# Side-chain swaps in an antibody against a DUF4258 protein

The starting design is an antibody Fv, a heavy and a light variable domain, set against a helix and nearby loops of a DUF4258 domain-containing protein from Chloroflexota. Nothing here has been measured: every structure and outcome comes from computational prediction.

Target sequence, possibly one domain of the full protein: MTRYTRHARSQMALRRISEAEVEEVLRRYHTHYKDRQDNDIYVGHPGGRRVKVVVAKHSEPPLIITAAD

Starting design: VH: QVQLVQSGAEVKKPGSSVKVSCKASGGSFSDYVYSWVRQAPGQGLEWMGGIWHGVGTTNYAQKFQGRVTITADESTSTAYMELSSLRSEDTAVYYCARAEKQLDFALAIWGQGTMVTVSS VL: DIQMTQSPSTLSASVGDRVTITCRASRDVSIELAWYQQKPGKAPKLLIYLARSLQSGVPSRFSGSGSGTEFTLTISSLQPDDFATYYCQQGDADSPNTFGGGTKVEIK

A model of the two together, with the target as the first chain:
Amino acid sequence: MTRYTRHARSQMALRRISEAEVEEVLRRYHTHYKDRQDNDIYVGHPGGRRVKVVVAKHSEPPLIITAAD
Amino acid sequence: QVQLVQSGAEVKKPGSSVKVSCKASGGSFSDYVYSWVRQAPGQGLEWMGGIWHGVGTTNYAQKFQGRVTITADESTSTAYMELSSLRSEDTAVYYCARAEKQLDFALAIWGQGTMVTVSS
Amino acid sequence: DIQMTQSPSTLSASVGDRVTITCRASRDVSIELAWYQQKPGKAPKLLIYLARSLQSGVPSRFSGSGSGTEFTLTISSLQPDDFATYYCQQGDADSPNTFGGGTKVEIK
Repeated sequence: MTRYTRHARSQMALRRISEAEVEEVLRRYHTHYKDRQDNDIYVGHPGGRRVKVVVAKHSEPPLIITAAD
Repeated sequence: QVQLVQSGAEVKKPGSSVKVSCKASGGSFSDYVYSWVRQAPGQGLEWMGGIWHGVGTTNYAQKFQGRVTITADESTSTAYMELSSLRSEDTAVYYCARAEKQLDFALAIWGQGTMVTVSS
Repeated sequence: DIQMTQSPSTLSASVGDRVTITCRASRDVSIELAWYQQKPGKAPKLLIYLARSLQSGVPSRFSGSGSGTEFTLTISSLQPDDFATYYCQQGDADSPNTFGGGTKVEIK
């Protein structure tokens, strides 16, 4: 089951991004790359809106560090 | 480089309160969580609570609920911790610390500490 | 609240030794765990975050591992500068942060 840091939950609330949208991005992304800390970044368009999801490296199940639009 | 500068040492009597300040240099004060951690002489670290001013949230360790108040003033980039009803066991060094931008718990930057001594 | 148990509470080792310190969480904290070093009279210094990620400026002889409830900090070759007390700390989103009780590393 996907886990969320406190930072991620706060950012999602501010940007009105749901956990369902994050889960959809993880299933159906069009872009995947790594940041400078080797975290996984996924970008998708759940419901037609761009959502970027940052997943902590080596996290299983996935730990979401942040999400942005 | 960001620095956290704390107010000076305090000597307090039992039953009184103390308020420690923590001034952050640099910008983006409201983007970060500031936590308070204390350490009694010869003892380990004890997390007291933290504030994310930009989101408007505070949280406290259960042990300190009702006695600790953590606040912030963005205009001066200063966090505060006030501990009331002081007892001798509250004698400790009180640290403020700033978390990593994307990780609220990872305390990357620490103040120099403020010694608070509670004695009769 | 989540209890963090460190072991051992004290260890003695020689320069060059591999040192391993363990930390156990009372509940699953995923990888939301940090390690700190503290020398007498000084503020703690962040070493490791997210269980395994090395903080900038920290020597590569330090490493972290684990997830869930069991975590380790390893110093691959102990140096004189590593005499200190080490603390783990969990950052679970649904609980207040808590520190372990500390491990004092004494250099023989």

Antibody residues carry H: or L: and are numbered sequentially along each chain. Target residues have no prefix.

The heavy chain meets the target's helix, with H:Trp52, H:Gln102 and H:Asp104 gathered around His7. In the light chain, L:Asp28 and L:Asp92 form salt bridges with Arg3, the CDR-L3 backbone hydrogen-bonds to Arg6, and CDR-L1 rests on Thr5, Ser59 and Leu63. Each candidate is compared with the parent sequence, the best design up to that point.

## H:D104L/L:S30W/L:E32Q

H:Asp104, in CDR-H3, lies against His7 and hydrogen-bonds to its backbone. In CDR-L1, L:Ser30 touches Arg3, while L:Glu32 touches Thr5 and Leu63.

With leucine, tryptophan and glutamine in their places, the candidate comes out far behind in the prediction and has no reliable docked position. Leucine cannot make the aspartate's hydrogen bond, but any of the swaps could be responsible.

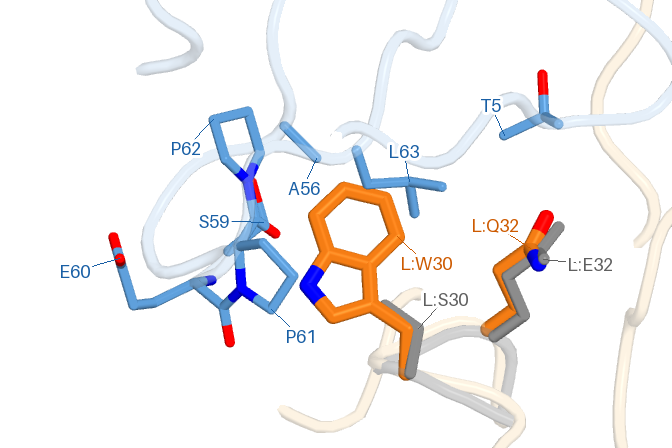
L:S30W and L:E32Q laid onto the parent's pose near Thr5, Ser59 and Leu63, with old side chains gray, new ones orange and target residues blue. Throughout, dashed lines are the polar contacts of just the one model drawn; the text counts only contacts that most of the models share.

## H:D104G

This swap removes the aspartate side chain that reaches His7's backbone and changes nothing else.

The prediction puts it far behind, with its placement uncertain. The lost hydrogen bond is a likely cause, and glycine may also loosen CDR-H3.

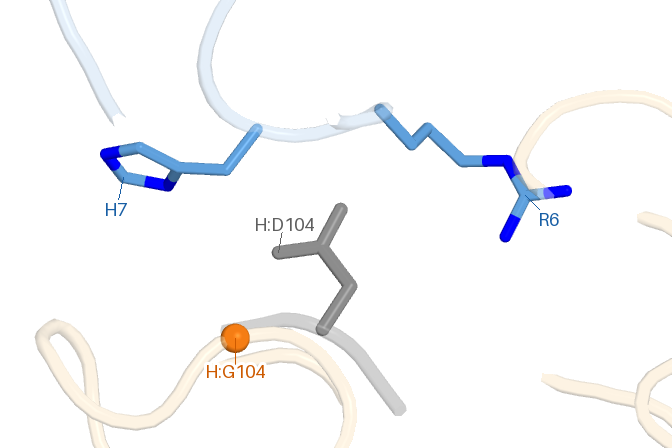
H:D104G laid onto the parent's pose beside Arg6 and His7.

## H:V33T/H:K101L/L:S53N

H:Val33 in CDR-H1 and H:Lys101 in CDR-H3 have no lasting contact with the target. L:Ser53, in CDR-L2, just brushes Lys57.

Together the swaps fall far behind. H:Leu101 now lies against His7 and makes a backbone hydrogen bond to it, but H:Gln102 loses its own contact there. The other two positions behave as before. CDR-H3 may have rearranged unfavorably, so a new contact need not be a net gain.

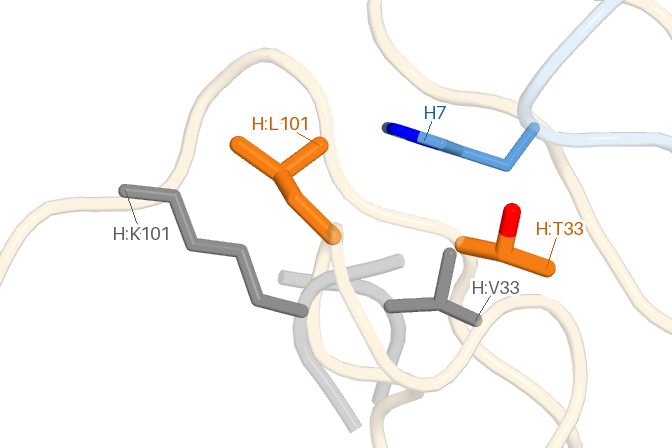
H:K101L and H:V33T, shown with His7.

## H:L103T/L:I31T/L:A93M

H:Leu103 grazes Ile65, and L:Ile31 rests on Ser59 and Leu63. L:Ala93, in CDR-L3, sits against Thr5 and Arg6, with a backbone hydrogen bond to the latter.

This candidate lands far behind, and the model cannot place it with confidence. The threonines reduce hydrophobic surface, and methionine may be too long for the alanine's space, though these effects cannot be separated.

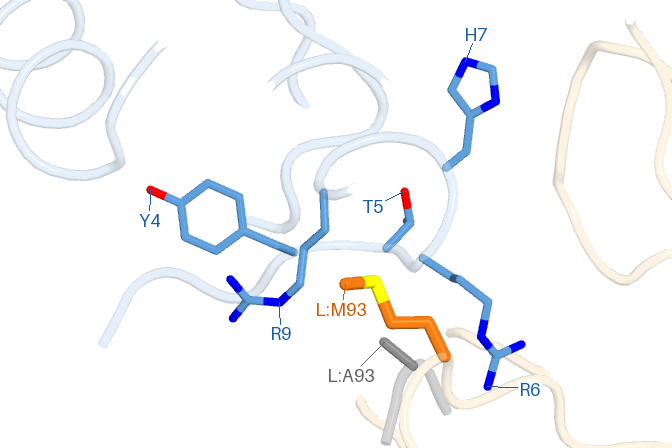
L:A93M laid onto the parent's pose near Thr5, Arg6 and His7.

## L:S95G

L:Ser95, in CDR-L3, hydrogen-bonds to Arg6 through its backbone.

Glycine here comes out far behind in the prediction, without a dependable pose. It retains the backbone atoms needed for that bond, so the cost may lie in added flexibility: a backbone contact depends on the loop holding its shape.

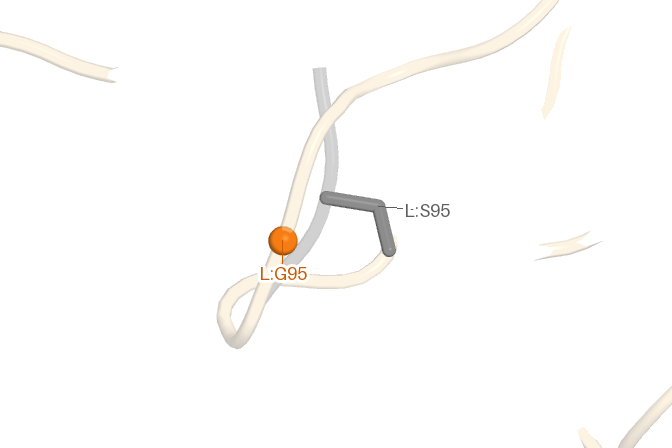
L:S95G, with no target residue near enough to be drawn.

## H:W52F/L:S30F

H:Trp52, in CDR-H2, covers His7 and Ser10, while L:Ser30 touches Arg3. Both become phenylalanine.

The candidate is about level with the parent sequence, which stays in place. H:Phe52 keeps His7 but loses Ser10, and L:Phe30 reaches beyond Arg3 to Glu60, Pro61 and Leu63. A loss and a gain may cancel, or neither may matter much.

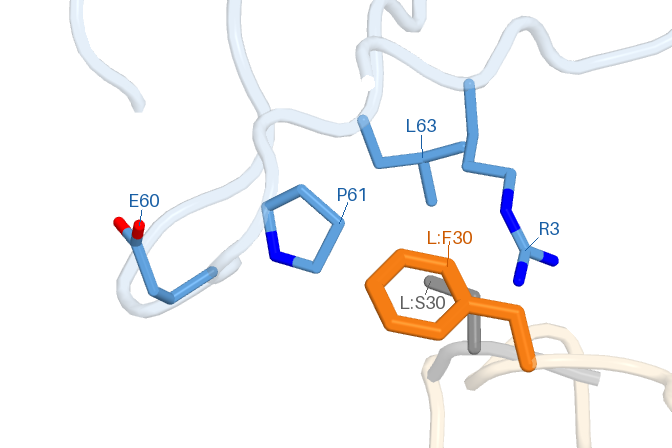
L:S30F with Arg3, Glu60, Pro61 and Leu63.

## L:L50W

L:Leu50, in CDR-L2, makes only glancing contact with Ala56 and Leu63.

Tryptophan sends the design far behind, and no convincing pose emerges. Its large, rigid ring probably does not fit here. Light contact does not necessarily mean there is room to fill.

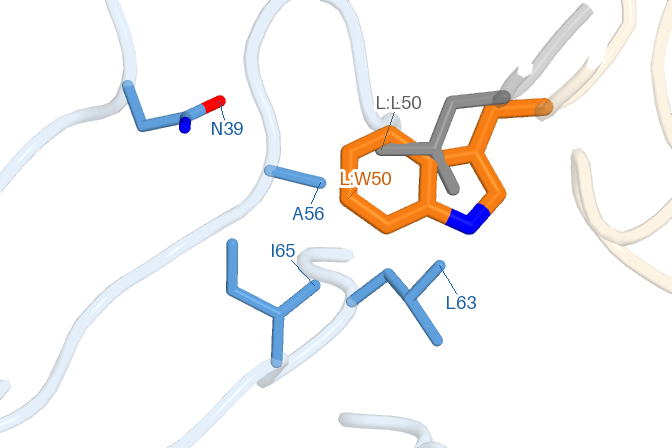
L:L50W near Asn39, Ala56, Leu63 and Ile65.

## H:E100M/L:I31L

H:Glu100, in CDR-H3, has no consistent target contact. L:Ile31 lies on Ser59 and Leu63.

The pair comes out ahead in the prediction and becomes the parent sequence. H:Met100 stays clear of the target too, and L:Leu31 keeps Ser59 while losing Leu63, so the contacts do not explain the gain. Removing a charge from CDR-H3 or moving a side-chain branch in CDR-L1 might help a loop settle, but neither swap is tested alone.

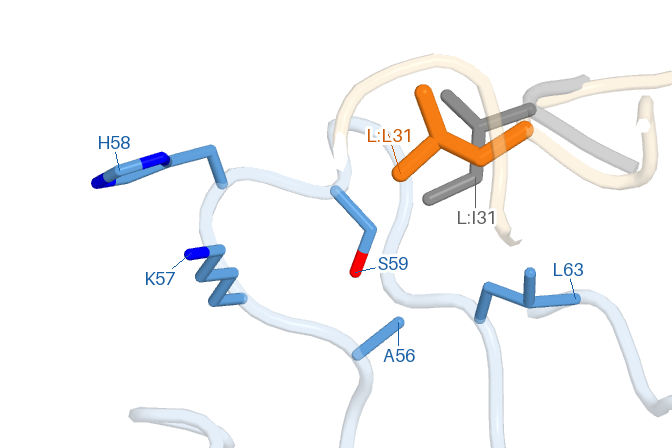
L:I31L beside the target loop from Ala56 to Ser59, and Leu63.

## L:E32L

L:Glu32 holds its charged side chain against Thr5 and Leu63, with no salt bridge.

Leucine moves the design ahead and is carried forward. It touches Leu63 but no longer Thr5. CDR-H3 adjusts as well: H:Lys101 gains a backbone hydrogen bond to His7, H:Gln102 reaches Ile65, and H:Asp104 shifts its packing from His7 to Arg6. Burying an unpaired carboxylate is costly, so a hydrophobic neighbor probably suits Leu63 better.

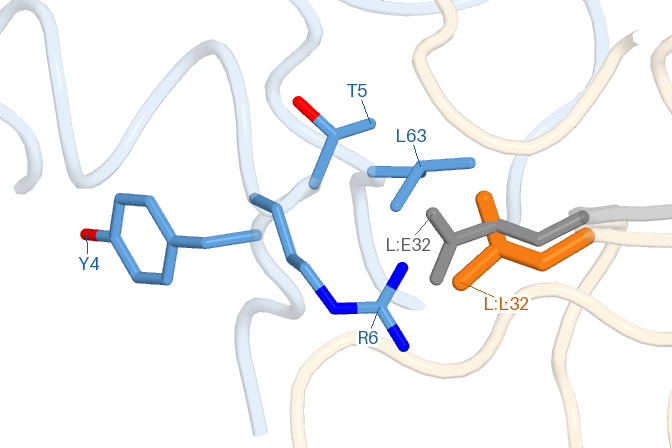
L:E32L with Tyr4, Thr5, Arg6 and Leu63.

## L:N97D

L:Asn97, in CDR-L3, hydrogen-bonds to Arg6. Aspartate has nearly the same shape but carries a negative charge.

The prediction places this candidate behind the parent sequence. L:Asp97 forms a salt bridge with Arg6, but L:Ala93 loses its backbone hydrogen bond to that arginine and H:Gln102 leaves Ile65. The new pairing seems not to repay the disturbance around it.

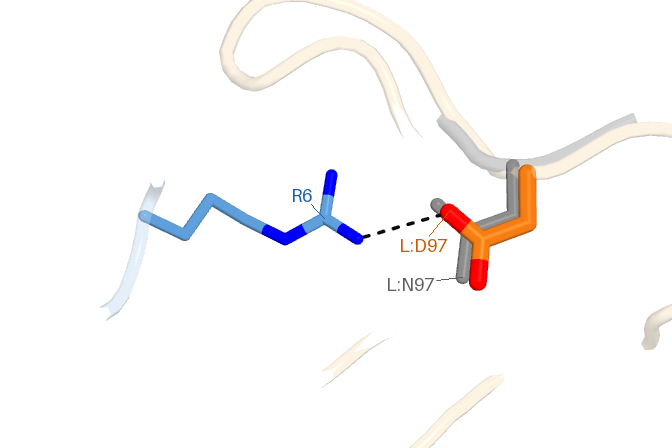
L:N97D next to Arg6.

## H:N59M/H:A99G/L:N97D

The same change to L:Asn97, a partner of Arg6, now comes with two heavy-chain swaps. H:Asn59 in CDR-H2 skims Arg6, and H:Ala99 in CDR-H3 has no stable target contact.

This combination comes out ahead, and all three swaps join the parent sequence. L:Asp97 again pairs with Arg6 and L:Ala93 again loses its hydrogen bond, but H:Gln102 stays on Ile65. H:Met59 still only skims Arg6, and H:Gly99 remains off the target.

Since L:N97D alone falls behind, one or both heavy-chain swaps make the difference, perhaps by letting the loops accommodate the salt bridge.

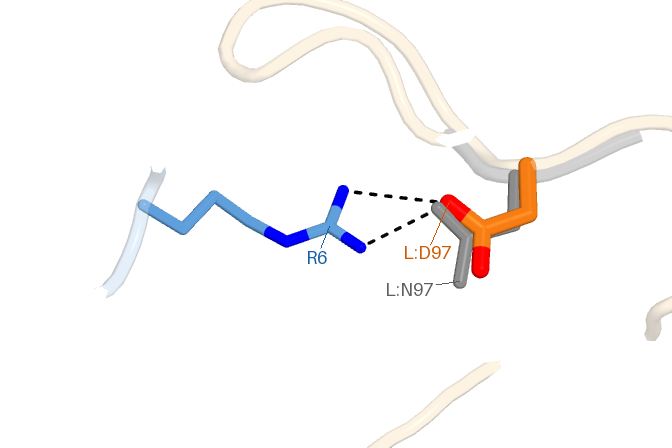
L:N97D and Arg6 in the three-swap candidate.

## L:L31F

L:Leu31 rests against Ser59, in a target loop.

With phenylalanine there, the design drops behind. The ring touches the same serine and finds no further partner. The contacts give no clear reason, though an aliphatic side chain may fit this loop more comfortably.

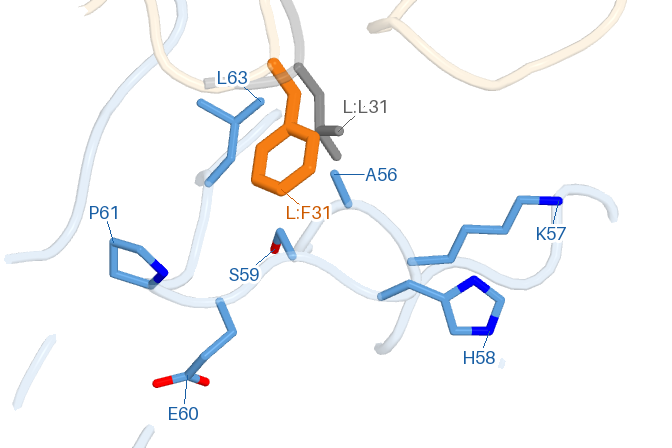
L:L31F alongside the loop from Ala56 to Pro61, and Leu63.

## H:L103S/H:D104Q

In the current parent sequence, H:Leu103 lightly touches Thr5, and H:Asp104 lies against Arg6 and forms a salt bridge with it.

These swaps come out far behind in the prediction. H:Ser103 has no lasting contact, H:Gln104 only grazes His7, and H:Gln102 loses His7, although H:Val55 picks up Ser10. Losing the charge pair is a plausible cause, consistent with the earlier sensitivity of position 104, but the serine may contribute.

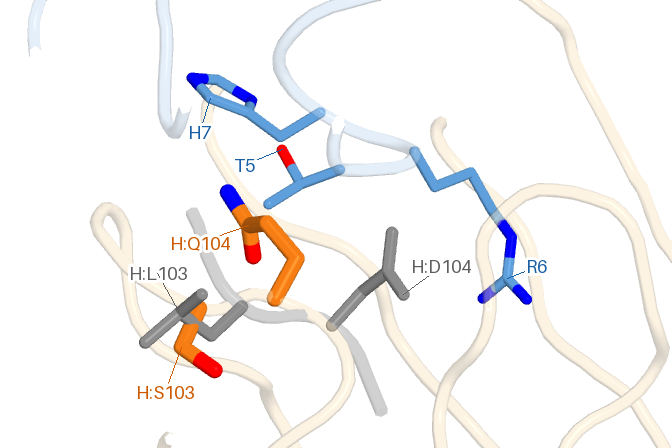
H:D104Q and H:L103S near Thr5, Arg6 and His7.

## L:D92G

L:Asp92, in CDR-L3, pairs its side chain with Arg3 and hydrogen-bonds to Arg6 through its backbone.

Glycine leaves the candidate behind. The backbone bond survives, but the salt bridge is gone and neighboring L:Ala93 no longer packs against Arg6. This suggests that the acidic side chain matters in its own right.

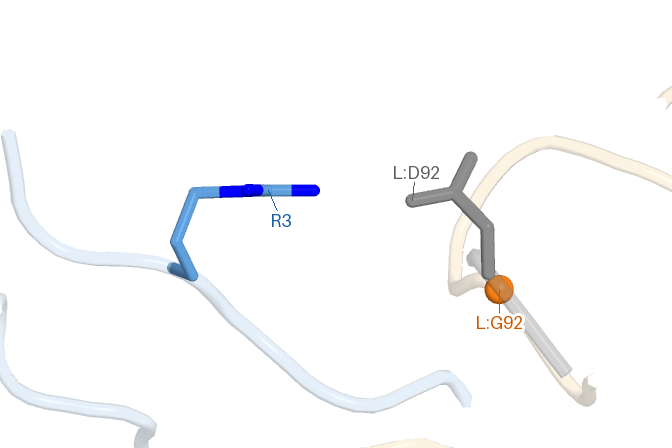
L:D92G beside Arg3.

## H:Q102F/L:L32V/L:D94I

H:Gln102 spans His7 and Ile65, L:Leu32 touches Leu63, and L:Asp94 in CDR-L3 now has a salt bridge with Arg9.

In the prediction, the trio trails the parent sequence. H:Phe102 keeps only His7, L:Val32 stays on Leu63, and L:Ile94 loses touch with the target. L:Gly91 gains a backbone hydrogen bond to Arg6, while L:Ala93 stops packing against it. Giving up Arg9 and Ile65 could explain the decline, though no swap is isolated.

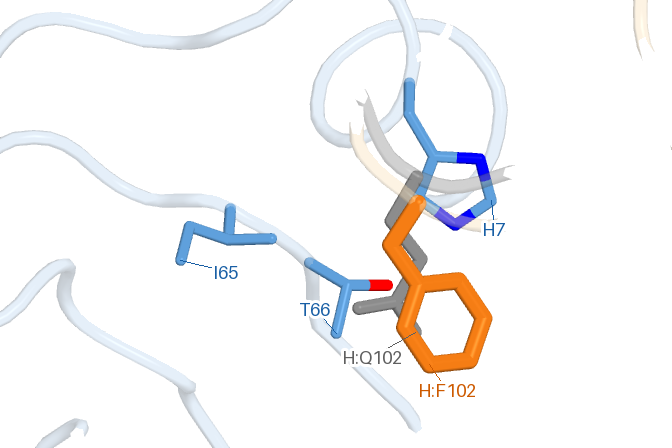
H:Q102F with His7, Ile65 and Thr66.

## L:L50H

L:Leu50 still sits just within reach of Ala56 and Leu63.

Histidine finishes far behind. It brushes Ala56 and Ile65, while H:Gln102 loses Ile65 and H:Asp104 loses its salt bridge with Arg6. Like tryptophan, it puts a rigid ring at a spot that seems to suit leucine, and here the disturbance appears to spread into CDR-H3.

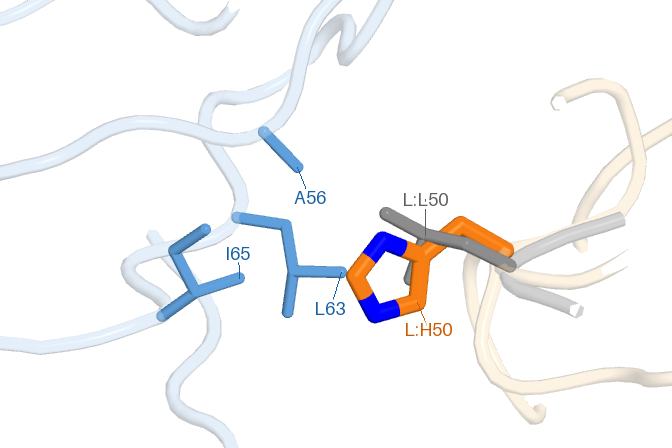
L:L50H near Ala56, Leu63 and Ile65.

## L:D92K

This swap reverses the charge of L:Asp92, the CDR-L3 partner of Arg3.

The result is far behind the parent sequence, a larger drop than with glycine. The backbone bond to Arg6 remains and H:Gln102 gains Thr66, but the salt bridge disappears, as does L:Asp28's backbone hydrogen bond to Arg3. Lysine probably repels the arginine that aspartate attracts.

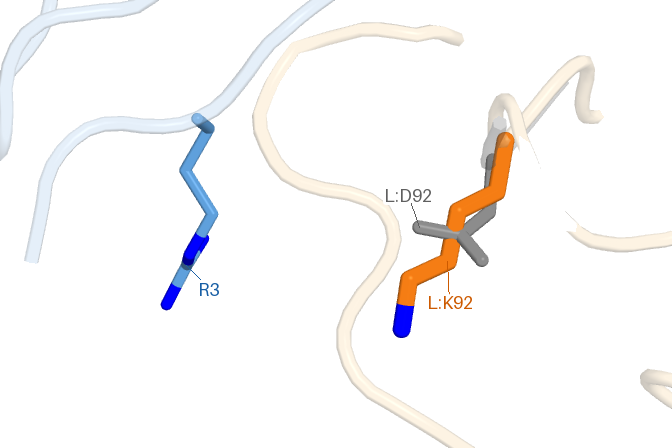
L:D92K facing Arg3.

## L:S30D/L:L31Q/L:D92Q

L:Ser30 touches Arg3, L:Leu31 touches Ser59, and L:Asp92 pairs with Arg3. Together the swaps move a negative charge from CDR-L3 to CDR-L1.

The candidate comes out far behind in the prediction. L:Asp30 does form a salt bridge with Arg3, L:Gln31 keeps Ser59, and L:Gln92 retains the backbone bond to Arg6. However, L:Asp28 loses its backbone bond to Arg3, and L:Asp94 separates from Arg9. An acid at position 30 apparently cannot stand in for the one at 92, at least alongside glutamine at 31.

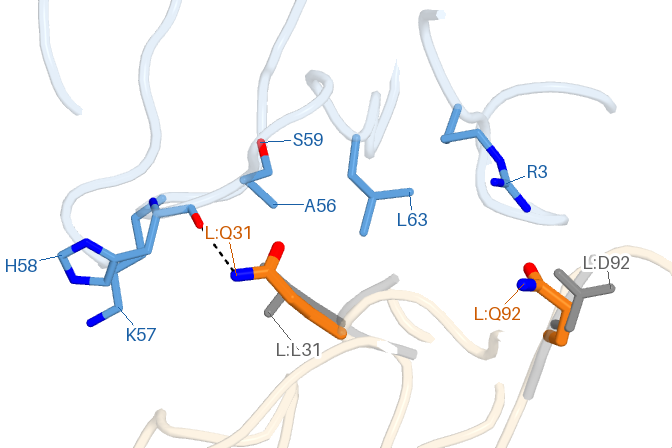
L:L31Q and L:D92Q with Arg3, Ser59 and Leu63.

## The final design

The best design overall carries H:N59M/H:A99G/H:E100M/L:I31L/L:E32L/L:N97D. It comes out far ahead of the start in the prediction, with a confidently modelled interface.

Final sequence: VH: QVQLVQSGAEVKKPGSSVKVSCKASGGSFSDYVYSWVRQAPGQGLEWMGGIWHGVGTTMYAQKFQGRVTITADESTSTAYMELSSLRSEDTAVYYCARGMKQLDFALAIWGQGTMVTVSS VL: DIQMTQSPSTLSASVGDRVTITCRASRDVSLLLAWYQQKPGKAPKLLIYLARSLQSGVPSRFSGSGSGTEFTLTISSLQPDDFATYYCQQGDADSPDTFGGGTKVEIK

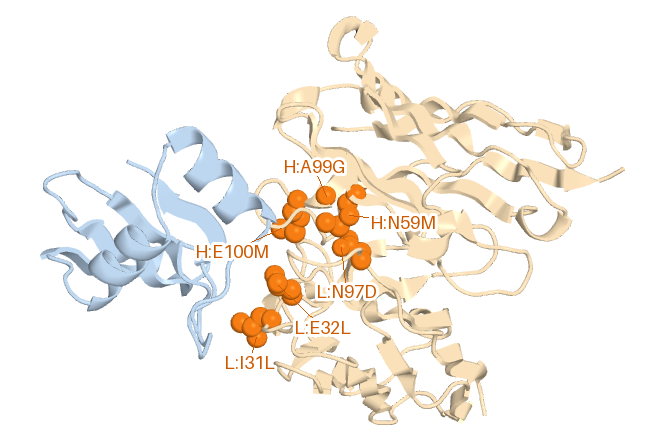
The final complex, with the target pale blue, the binder pale orange and side chains that differ from the start as orange spheres.

## What this target wants from a binder

The predictions favor acidic partners for the target's arginines: L:Asp28 and L:Asp92 for Arg3, H:Asp104 and L:Asp97 for Arg6, and L:Asp94 for Arg9. Single swaps give the clearest support for keeping L:Asp92 and H:Asp104. L:Asp97 depends on context, coming out ahead only alongside H:N59M/H:A99G.

Around Leu63 and Ser59, the model favors medium-sized aliphatic side chains. Leucine at L:32 is the one swap that improves the prediction alone, and leucine is preferred over the rings tried at L:31 and L:50. The rest of the interface rests on an aromatic ring at H:52 against His7, H:Gln102 between His7 and Ile65, and the small L:Ala93 against Thr5 and Arg6.

The predictions argue against removing or reversing the charge at L:92, placing glycine at H:104 or L:95, and leaving an unpaired acid beside Leu63. They favor a new contact mainly when the existing hold on Arg3, Arg6 and His7 is largely preserved.